# A helical minibinder against a DsrE family protein

The starting design is a 64-residue minibinder that lays two helices, and the loop between them, against a DsrE family protein from the Terrabacteria group.

Target sequence: MKLLVHSATGPENPTRAALALLVARTAADEGHDVRVFFAGDAVHLVREATATAVNGLGTGNVAEHMAALRGAGVTLHLSGMSSKARGIEGGDGTELCPPAKLIELAAWADTTLTSERMRLSPPPQGLGQASLQPRRRLVSPDRCSLDPA

Starting design: GKDPMLRLLITVVKMMQNYENEDNFTEEKVEEMFDAFEEMFENFLDDEGAKEMREAFEKRFKKN

Predicted starting complex, target first:
Amino acid sequence: MKLLVHSATGPENPTRAALALLVARTAADEGHDVRVFFAGDAVHLVREATATAVNGLGTGNVAEHMAALRGAGVTLHLSGMSSKARGIEGGDGTELCPPAKLIELAAWADTTLTSERMRLSPPPQGLGQASLQPRRRLVSPDRCSLDPA
Amino acid sequence: GKDPMLRLLITVVKMMQNYENEDNFTEEKVEEMFDAFEEMFENFLDDEGAKEMREAFEKRFKKN
């Protein structure tokens, strides 16, 4: 099977970041044709110090998964835009790619697995910015308690 | 047996068991792992496939 693993989950969620790579390396080990595309915060995982420090709950260590993928000859693609925005230059076994490359890989794949953070705006708690705390109590609702008028 | 994607994901569940070698699977930890796993596959499996994956996961991490 031709499998694309598209991950946008970085060190902020170690379990999911490592899981995406565990799936990719397991598929490669079973003989599938696997390609990986990192976008968003996942581009940080190509820094060795970061990858070494990311341990997922039951999903292993990112650096170990990355080494297995490289040893299997799996190309690790990086979003050039995400990498530029985050100061990531790429390195051995990684390739900085324009947006059109992701479209090409998606068309190539029989199946695409996507990490959850593709759109970055996590609607975890509903309102989307619930975790952004500061605004959490914007009195809001318009309660107007502050709008005493 | 059938779907290469389903077979791959079941193999991943078995690998997840091997990475957690402290045997300290608290119920909260197992739930976090399952939640992450379920979100990754739920868009690719029909109800039958999702049920098989849930059974495989429960068999590995939670035995009644």

The binder's first helix rests L8, T11, V12 and M15 on a target helix, along the stretch from L22 to E30. The connecting loop meets the target loop from L57 to G60. The second helix runs from target L57 past R16 and L19, while binder M5 and F44 cover a target strand at T111 and L113.

Every structure here is predicted and every binding outcome is inferred from those predictions, with nothing measured. Each trial mutates the parent sequence, meaning the best design so far, and is compared with it.

## The two helices and the loop between them

In the first trial, L8V leaves the design an equally good binder by prediction. Leucine lies against target T26 and A27, and valine keeps both partners, with small changes in the contacts of nearby binder residues. A shorter hydrophobic side chain seems sufficient here, but it offers no advantage, so L8 stays.

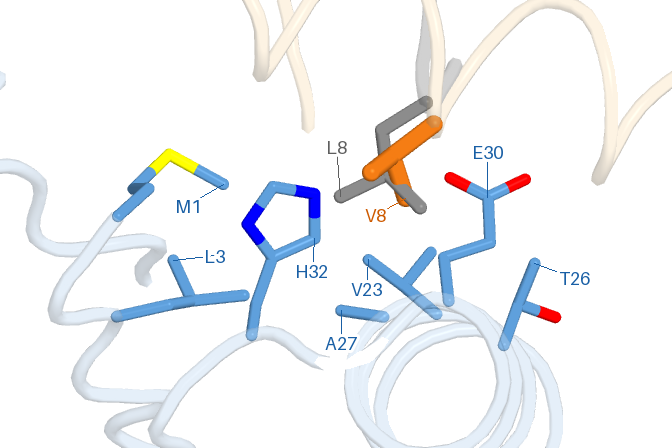
Binder L8V near target V23, T26, A27 and E30, with the old side chain gray, the new one orange and target residues blue. Here and below, any dashes link polar atoms that lie close in one sampled model; the text goes by what most predictions agree on, which may be fewer bonds.

In the D35W variant, predicted recognition of the target is intact. The aspartate, on the second helix, only grazes target R16, and the tryptophan finds no lasting partner as the pose shifts. A large aromatic ring apparently adds little where it has nothing to rest on, and it is not adopted.

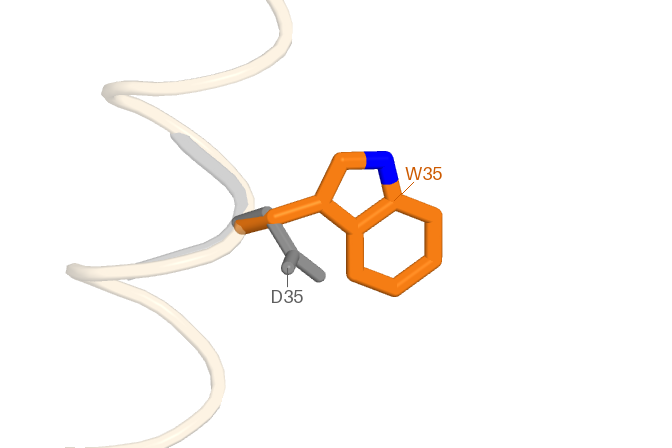
Binder D35W, with the old binder laid onto the new pose and no target residue near enough to draw.

The model says Y19H preserves the interface with the target. In the binder's loop, tyrosine touches target L22, G58, T59, G60 and H65 and forms a hydrogen bond with R25. Histidine, in a shifted pose, keeps only L22, G58 and G60. The lost contacts therefore appear dispensable, and the parent sequence is unchanged.

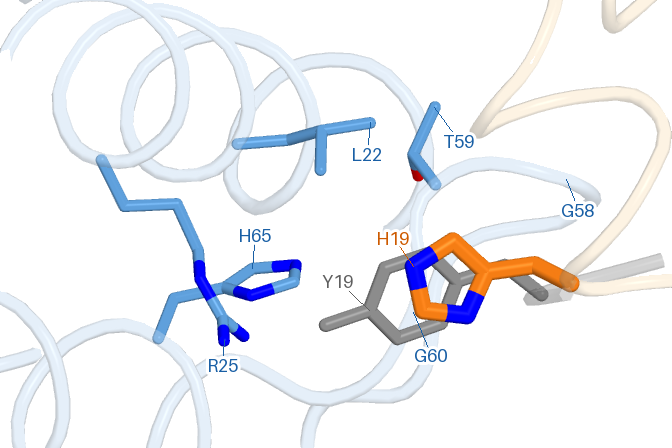
Binder Y19H among target L22, R25, G58, T59, G60 and H65.

Carrying M33N, the design is predicted to bind more weakly than the parent sequence. Methionine reaches from the second helix to target L57 and G58. The variant cannot be placed reliably, so its contacts are unknown, but a short polar amide is plausibly a poor replacement for a flexible nonpolar chain beside a leucine. M33 is retained.

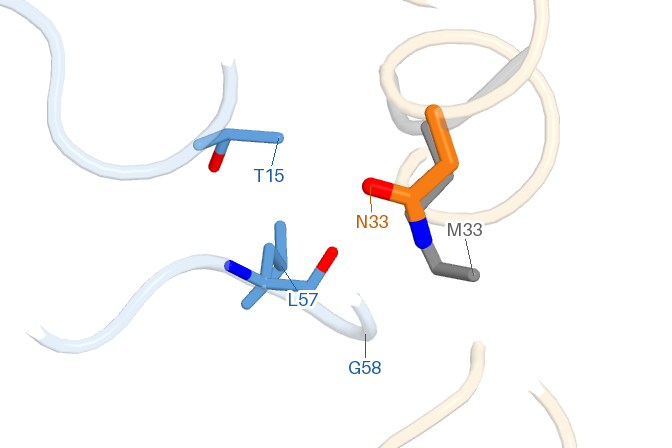
Binder M33N near target T15, L57 and G58, with the variant laid onto the earlier design's pose.

## The first helix against the target helix

V12Y is flagged for a large predicted loss of affinity. Valine sits against target V23 and T26, where the two helices meet, and with tyrosine the model settles on no trustworthy arrangement. The likely reason is that a space suited to a compact branched side chain cannot hold a phenol ring. The mutation is dropped.

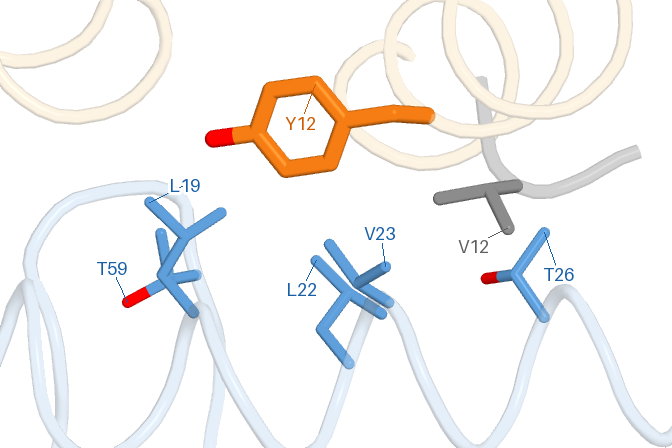
Binder V12Y with target L19, L22, V23, T26 and T59.

M15R makes the design a much stronger predicted binder. Methionine touches only target L22. Arginine keeps that contact and extends to target T26 and D29, forming a hydrogen bond with the former and a salt bridge with the latter. Its aliphatic stem can stand in for methionine while its charged tip pairs with polar groups, which seems to outweigh the like charge of target R25 close by. M15R enters the parent sequence.

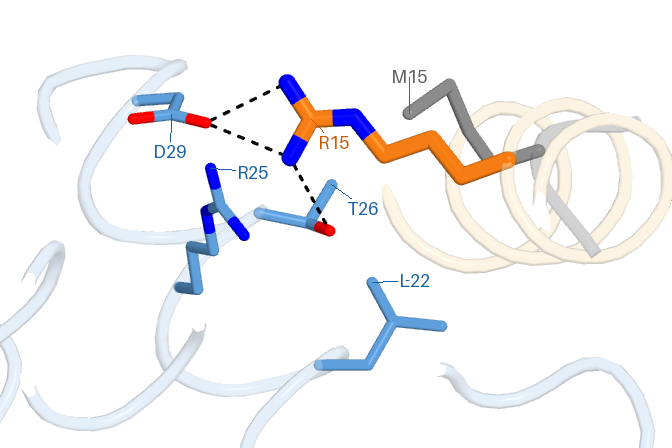
Binder M15R with target L22, R25, T26 and D29, the old binder laid onto the new pose.

## The connecting loop and neighboring helical positions

In the N24G variant, predicted recognition is better. Neither residue at this loop position holds a lasting contact with the target. The pose shifts, with binder E39 settling against target R16 and binder M33 leaving target G58. Glycine may allow a more favorable turn of the backbone, though the contacts do not establish this. N24G is carried forward.

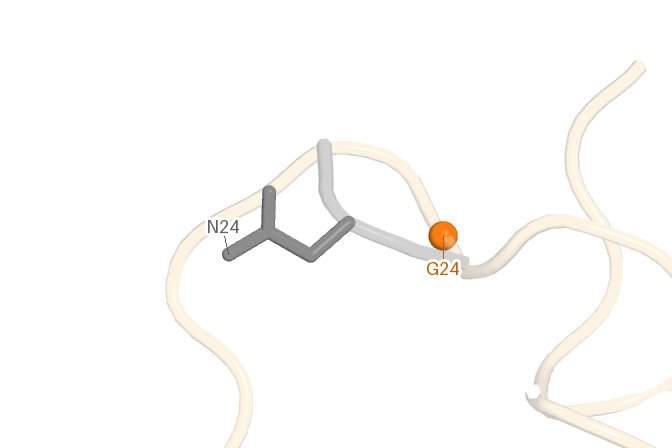
Binder N24G, with the old binder laid onto the new pose and no target residue within drawing range.

The model says F25M and F37Y together weaken the interface. Binder F25 brushes target L57 and G58, whereas methionine brushes only L57. On the second helix, either ring at position 37 makes only glancing contact with target L19. The pose shifts and even gains contacts elsewhere, so contacts alone explain little. Losing one ring or adding a hydroxyl to the other could be responsible, and neither mutation is kept.

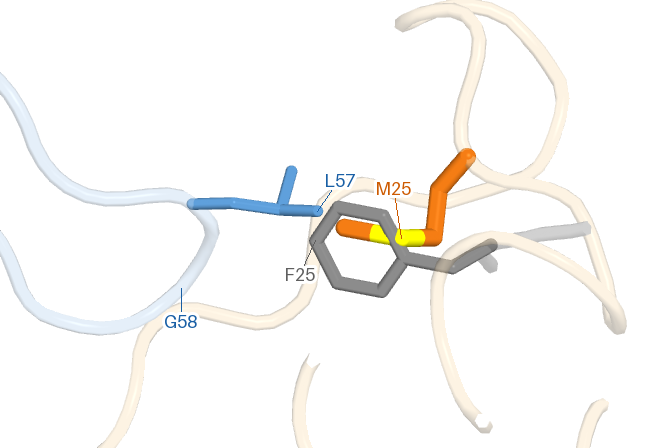
Binder F25M beside target L57 and G58.

Carrying Y19A and K29Q, the design is expected to bind more strongly than the parent sequence. Alanine gives up the tyrosine's contacts with target L22, G58, T59, G60 and H65. Glutamine, on the second helix, rests on target L57 as lysine does. Removing a charge beside that leucine may help, but this trial alone cannot divide the credit. Both mutations join the parent sequence.

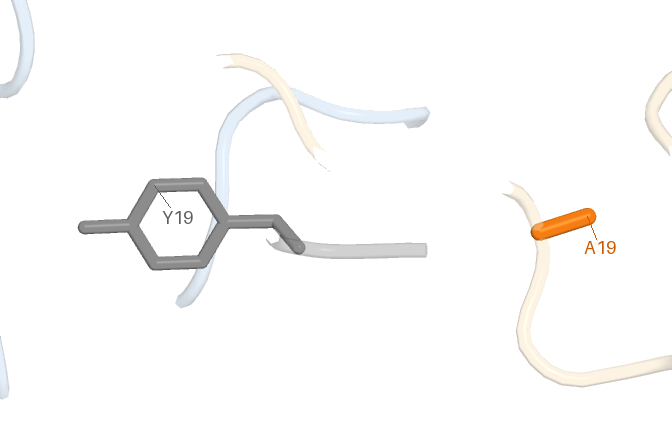
Binder Y19A, with the old binder laid onto the new pose and no target residue close enough to show.

F37L is flagged as probably neutral for predicted affinity. Phenylalanine only skims target L19, while leucine sits more fully against it. Elsewhere, binder V12 gains target L22 and binder R7 loses target E30. Either hydrophobic shape seems acceptable, and F37 remains.

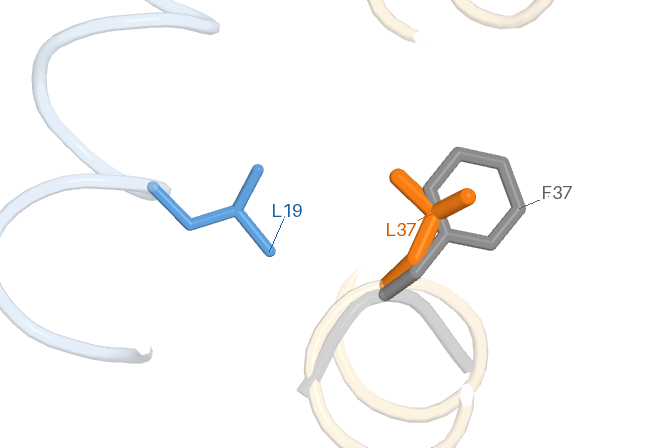
Binder F37L beside target L19.

The reversion A19Y leaves predicted binding about as good as before. Alanine has no stable partner, and tyrosine recovers target L22, G58, T59 and G60 to no evident benefit. As with histidine earlier, the extent of contact at this position says little about the outcome. The result also suggests that K29Q supplies the gain of the earlier pair, since that gain survives the return of tyrosine. A19 stays.

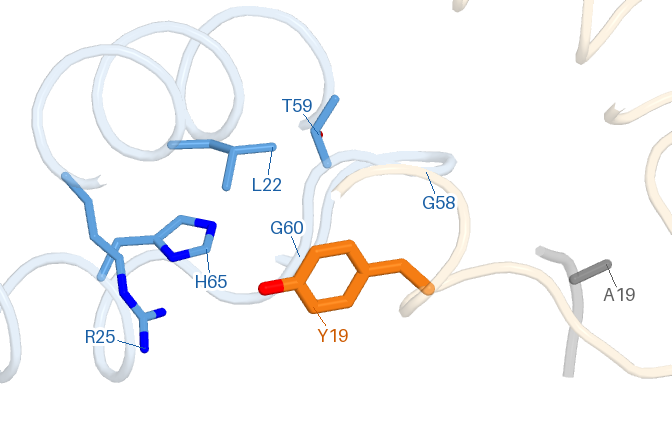
Binder A19Y with target L22, R25, G58, T59, G60 and H65, the old binder laid onto the new pose.

## The two ends of the interface

In the variant with P4R and F25H, predicted recognition is far poorer. Proline, at the start of the first helix, touches target M1, and arginine adds target H32. In the loop, F25 by now lies against target L57 and G58, but histidine only grazes L57. The pose shifts and binder R7 leaves target E30. A more polar ring may suit L57 badly, or proline may help define the start of the helix. Both mutations are discarded, with the cause unresolved.

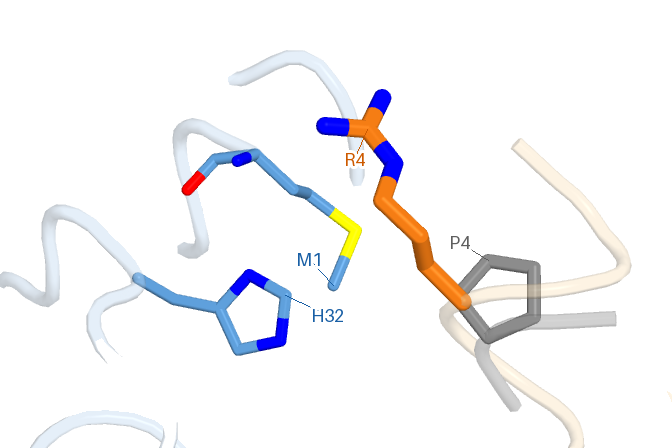
Binder P4R with target M1 and H32.

The model says N43D strengthens the interface. Asparagine, just beyond the second helix, touches target P134, while aspartate has no persistent contact in the shifted pose. Direct contacts do not account for the gain. One possibility is longer-range attraction between the new negative charge and the target's run of arginines, R135 to R137. N43D is carried forward.

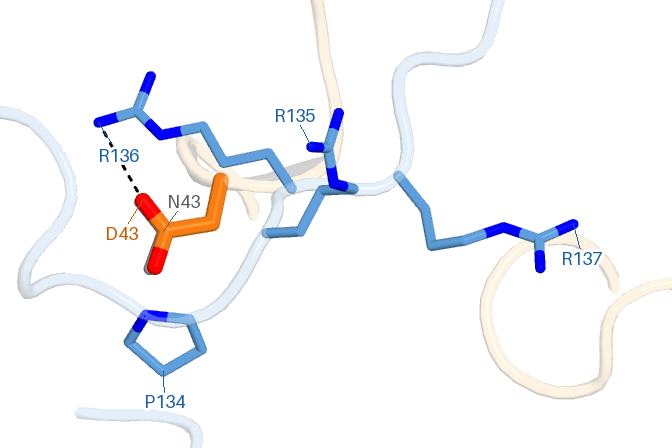
Binder N43D near target P134, R135, R136 and R137.

Carrying M5L and D23G, the design is computed to be a weaker binder than the parent sequence. Binder M5 spans target M1, T111 and L113, whereas leucine keeps the strand residues but loses M1. Binder position 23 has no regular partner before or after. The shifted pose adds a hydrogen bond from binder E39 to the backbone of target E116, and brings binder M40 onto target T114. Shorter reach or a looser loop might outweigh these additions, and neither mutation is adopted.

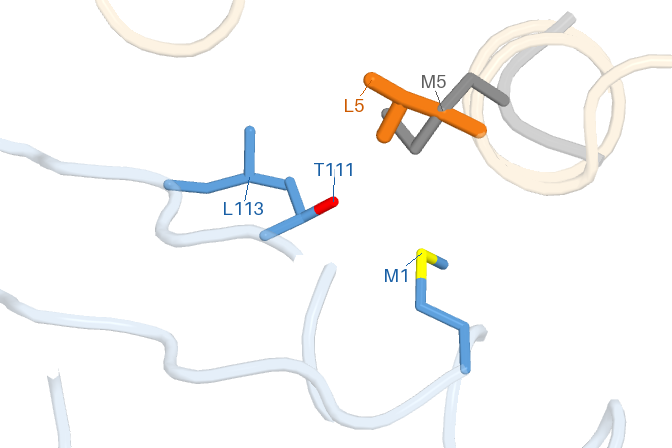
Binder M5L with target M1, T111 and L113.

## The helical faces and the amino terminus

K14S with A36Y draws a flag for a large predicted loss of affinity. Binder position 14 stays clear of the target with either side chain. A36 lies against target R16, and tyrosine adds contact with target T15 and a hydrogen bond to N13. However, the binder shifts, and despite some new packing elsewhere, its R15 loses target L22 and the hydrogen bond to T26, while its E32 loses a hydrogen bond to target T15. The bulky ring may lever the binder out of place, although serine could also destabilize the first helix. Both are rejected.

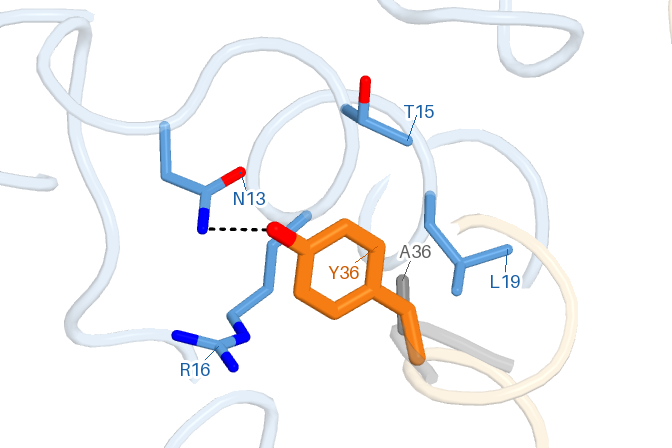
Binder A36Y with target N13, T15, R16 and L19.

G1N leaves the design an equally good binder in the model. The terminal glycine has no settled contact, and asparagine only brushes target D110 and T111. The shifted pose brings a salt bridge between binder E42 and target R136 without a net benefit, so G1 is kept.

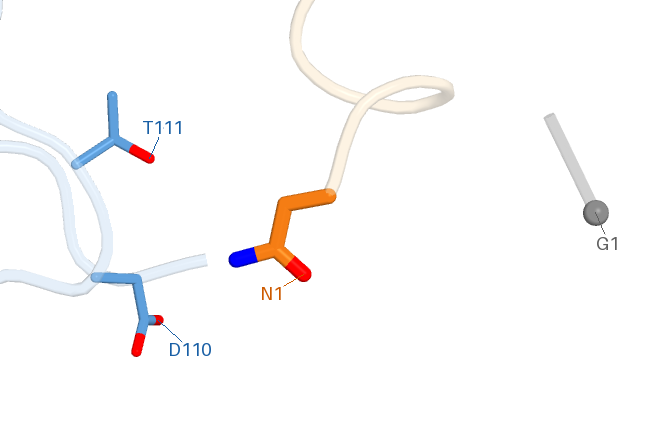
Binder G1N near target D110 and T111, with the old binder laid onto the new pose.

In the T11S variant, modelled recognition is intact. Threonine touches target T26 and forms a hydrogen bond with E30. Serine keeps only the hydrogen bond, and as the pose shifts, binder R15 loses its own hydrogen bond to target T26. Threonine's methyl group and that arginine hydrogen bond both seem expendable here. The parent sequence retains T11.

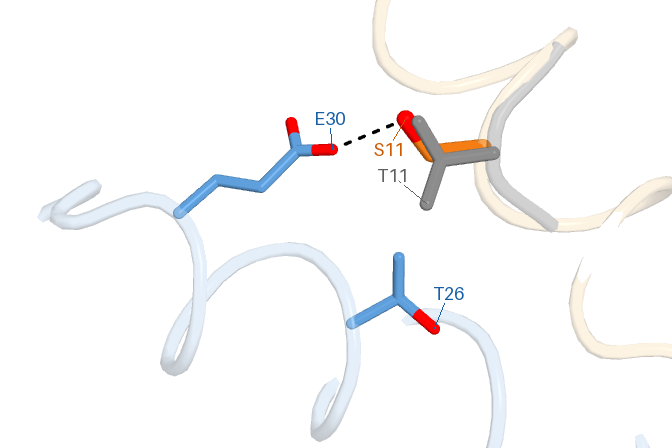
Binder T11S with target T26 and E30.

The model says M33A greatly weakens the interface. Methionine rests on target L57, while alanine scarcely reaches L57 or T15. The binder shifts, gaining some loop contacts but losing the contact of its R15 with target D29, the backbone hydrogen bond between its Q17 and target G58, and the hydrogen bond from its E32 to target T15. Together with M33N, this suggests that a long nonpolar side chain here holds the wider interface in register. M33 stays.

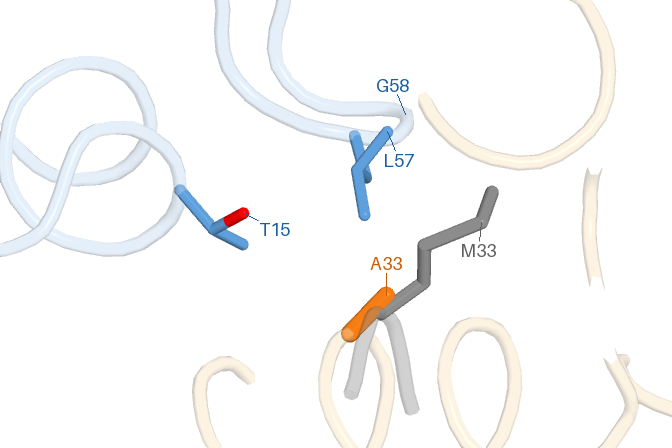
Binder M33A with target T15, L57 and G58.

## The interface as a whole

The best design overall carries M15R, Y19A, N24G, K29Q and N43D. Its interface is confidently modelled, and it is predicted to bind far better than the starting design.

Final sequence: GKDPMLRLLITVVKRMQNAENEDGFTEEQVEEMFDAFEEMFEDFLDDEGAKEMREAFEKRFKKN

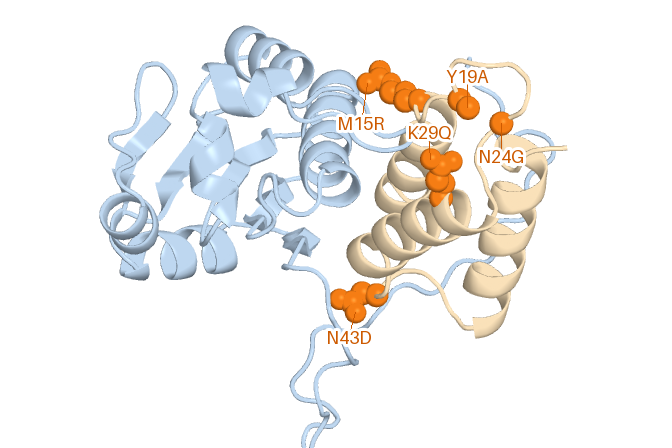
The final complex, with the target pale blue, the binder pale orange and the side chains that differ from the start shown as orange spheres.

The predictions favor a closely fitted hydrophobic center bordered by polar partners. On the binder, that means a compact side chain at position 12 against target V23 and T26, a long nonpolar one at 33 against target L57, and arginine at 15 to cover target L22 while pairing with D29. Binder M5, M40, F41 and F44 extend the nonpolar surface over the target strand around L113, and binder E39 pairs with target R16, though none of these is tested alone.

Around this center, the predictions favor glycine at binder position 24, aspartate at 43 and probably glutamine at 29. They accept leucine or valine at 8, threonine or serine at 11, phenylalanine or leucine at 37, and quite different side chains at 19.

They argue against a bulky ring at binder position 12 and a short or polar side chain at 33. Enlarging A36 and replacing F25 also look unfavorable, although that evidence comes only from paired mutations. Added contacts do not reliably improve predicted binding to this target, and they appear least useful when they displace the interactions already in place.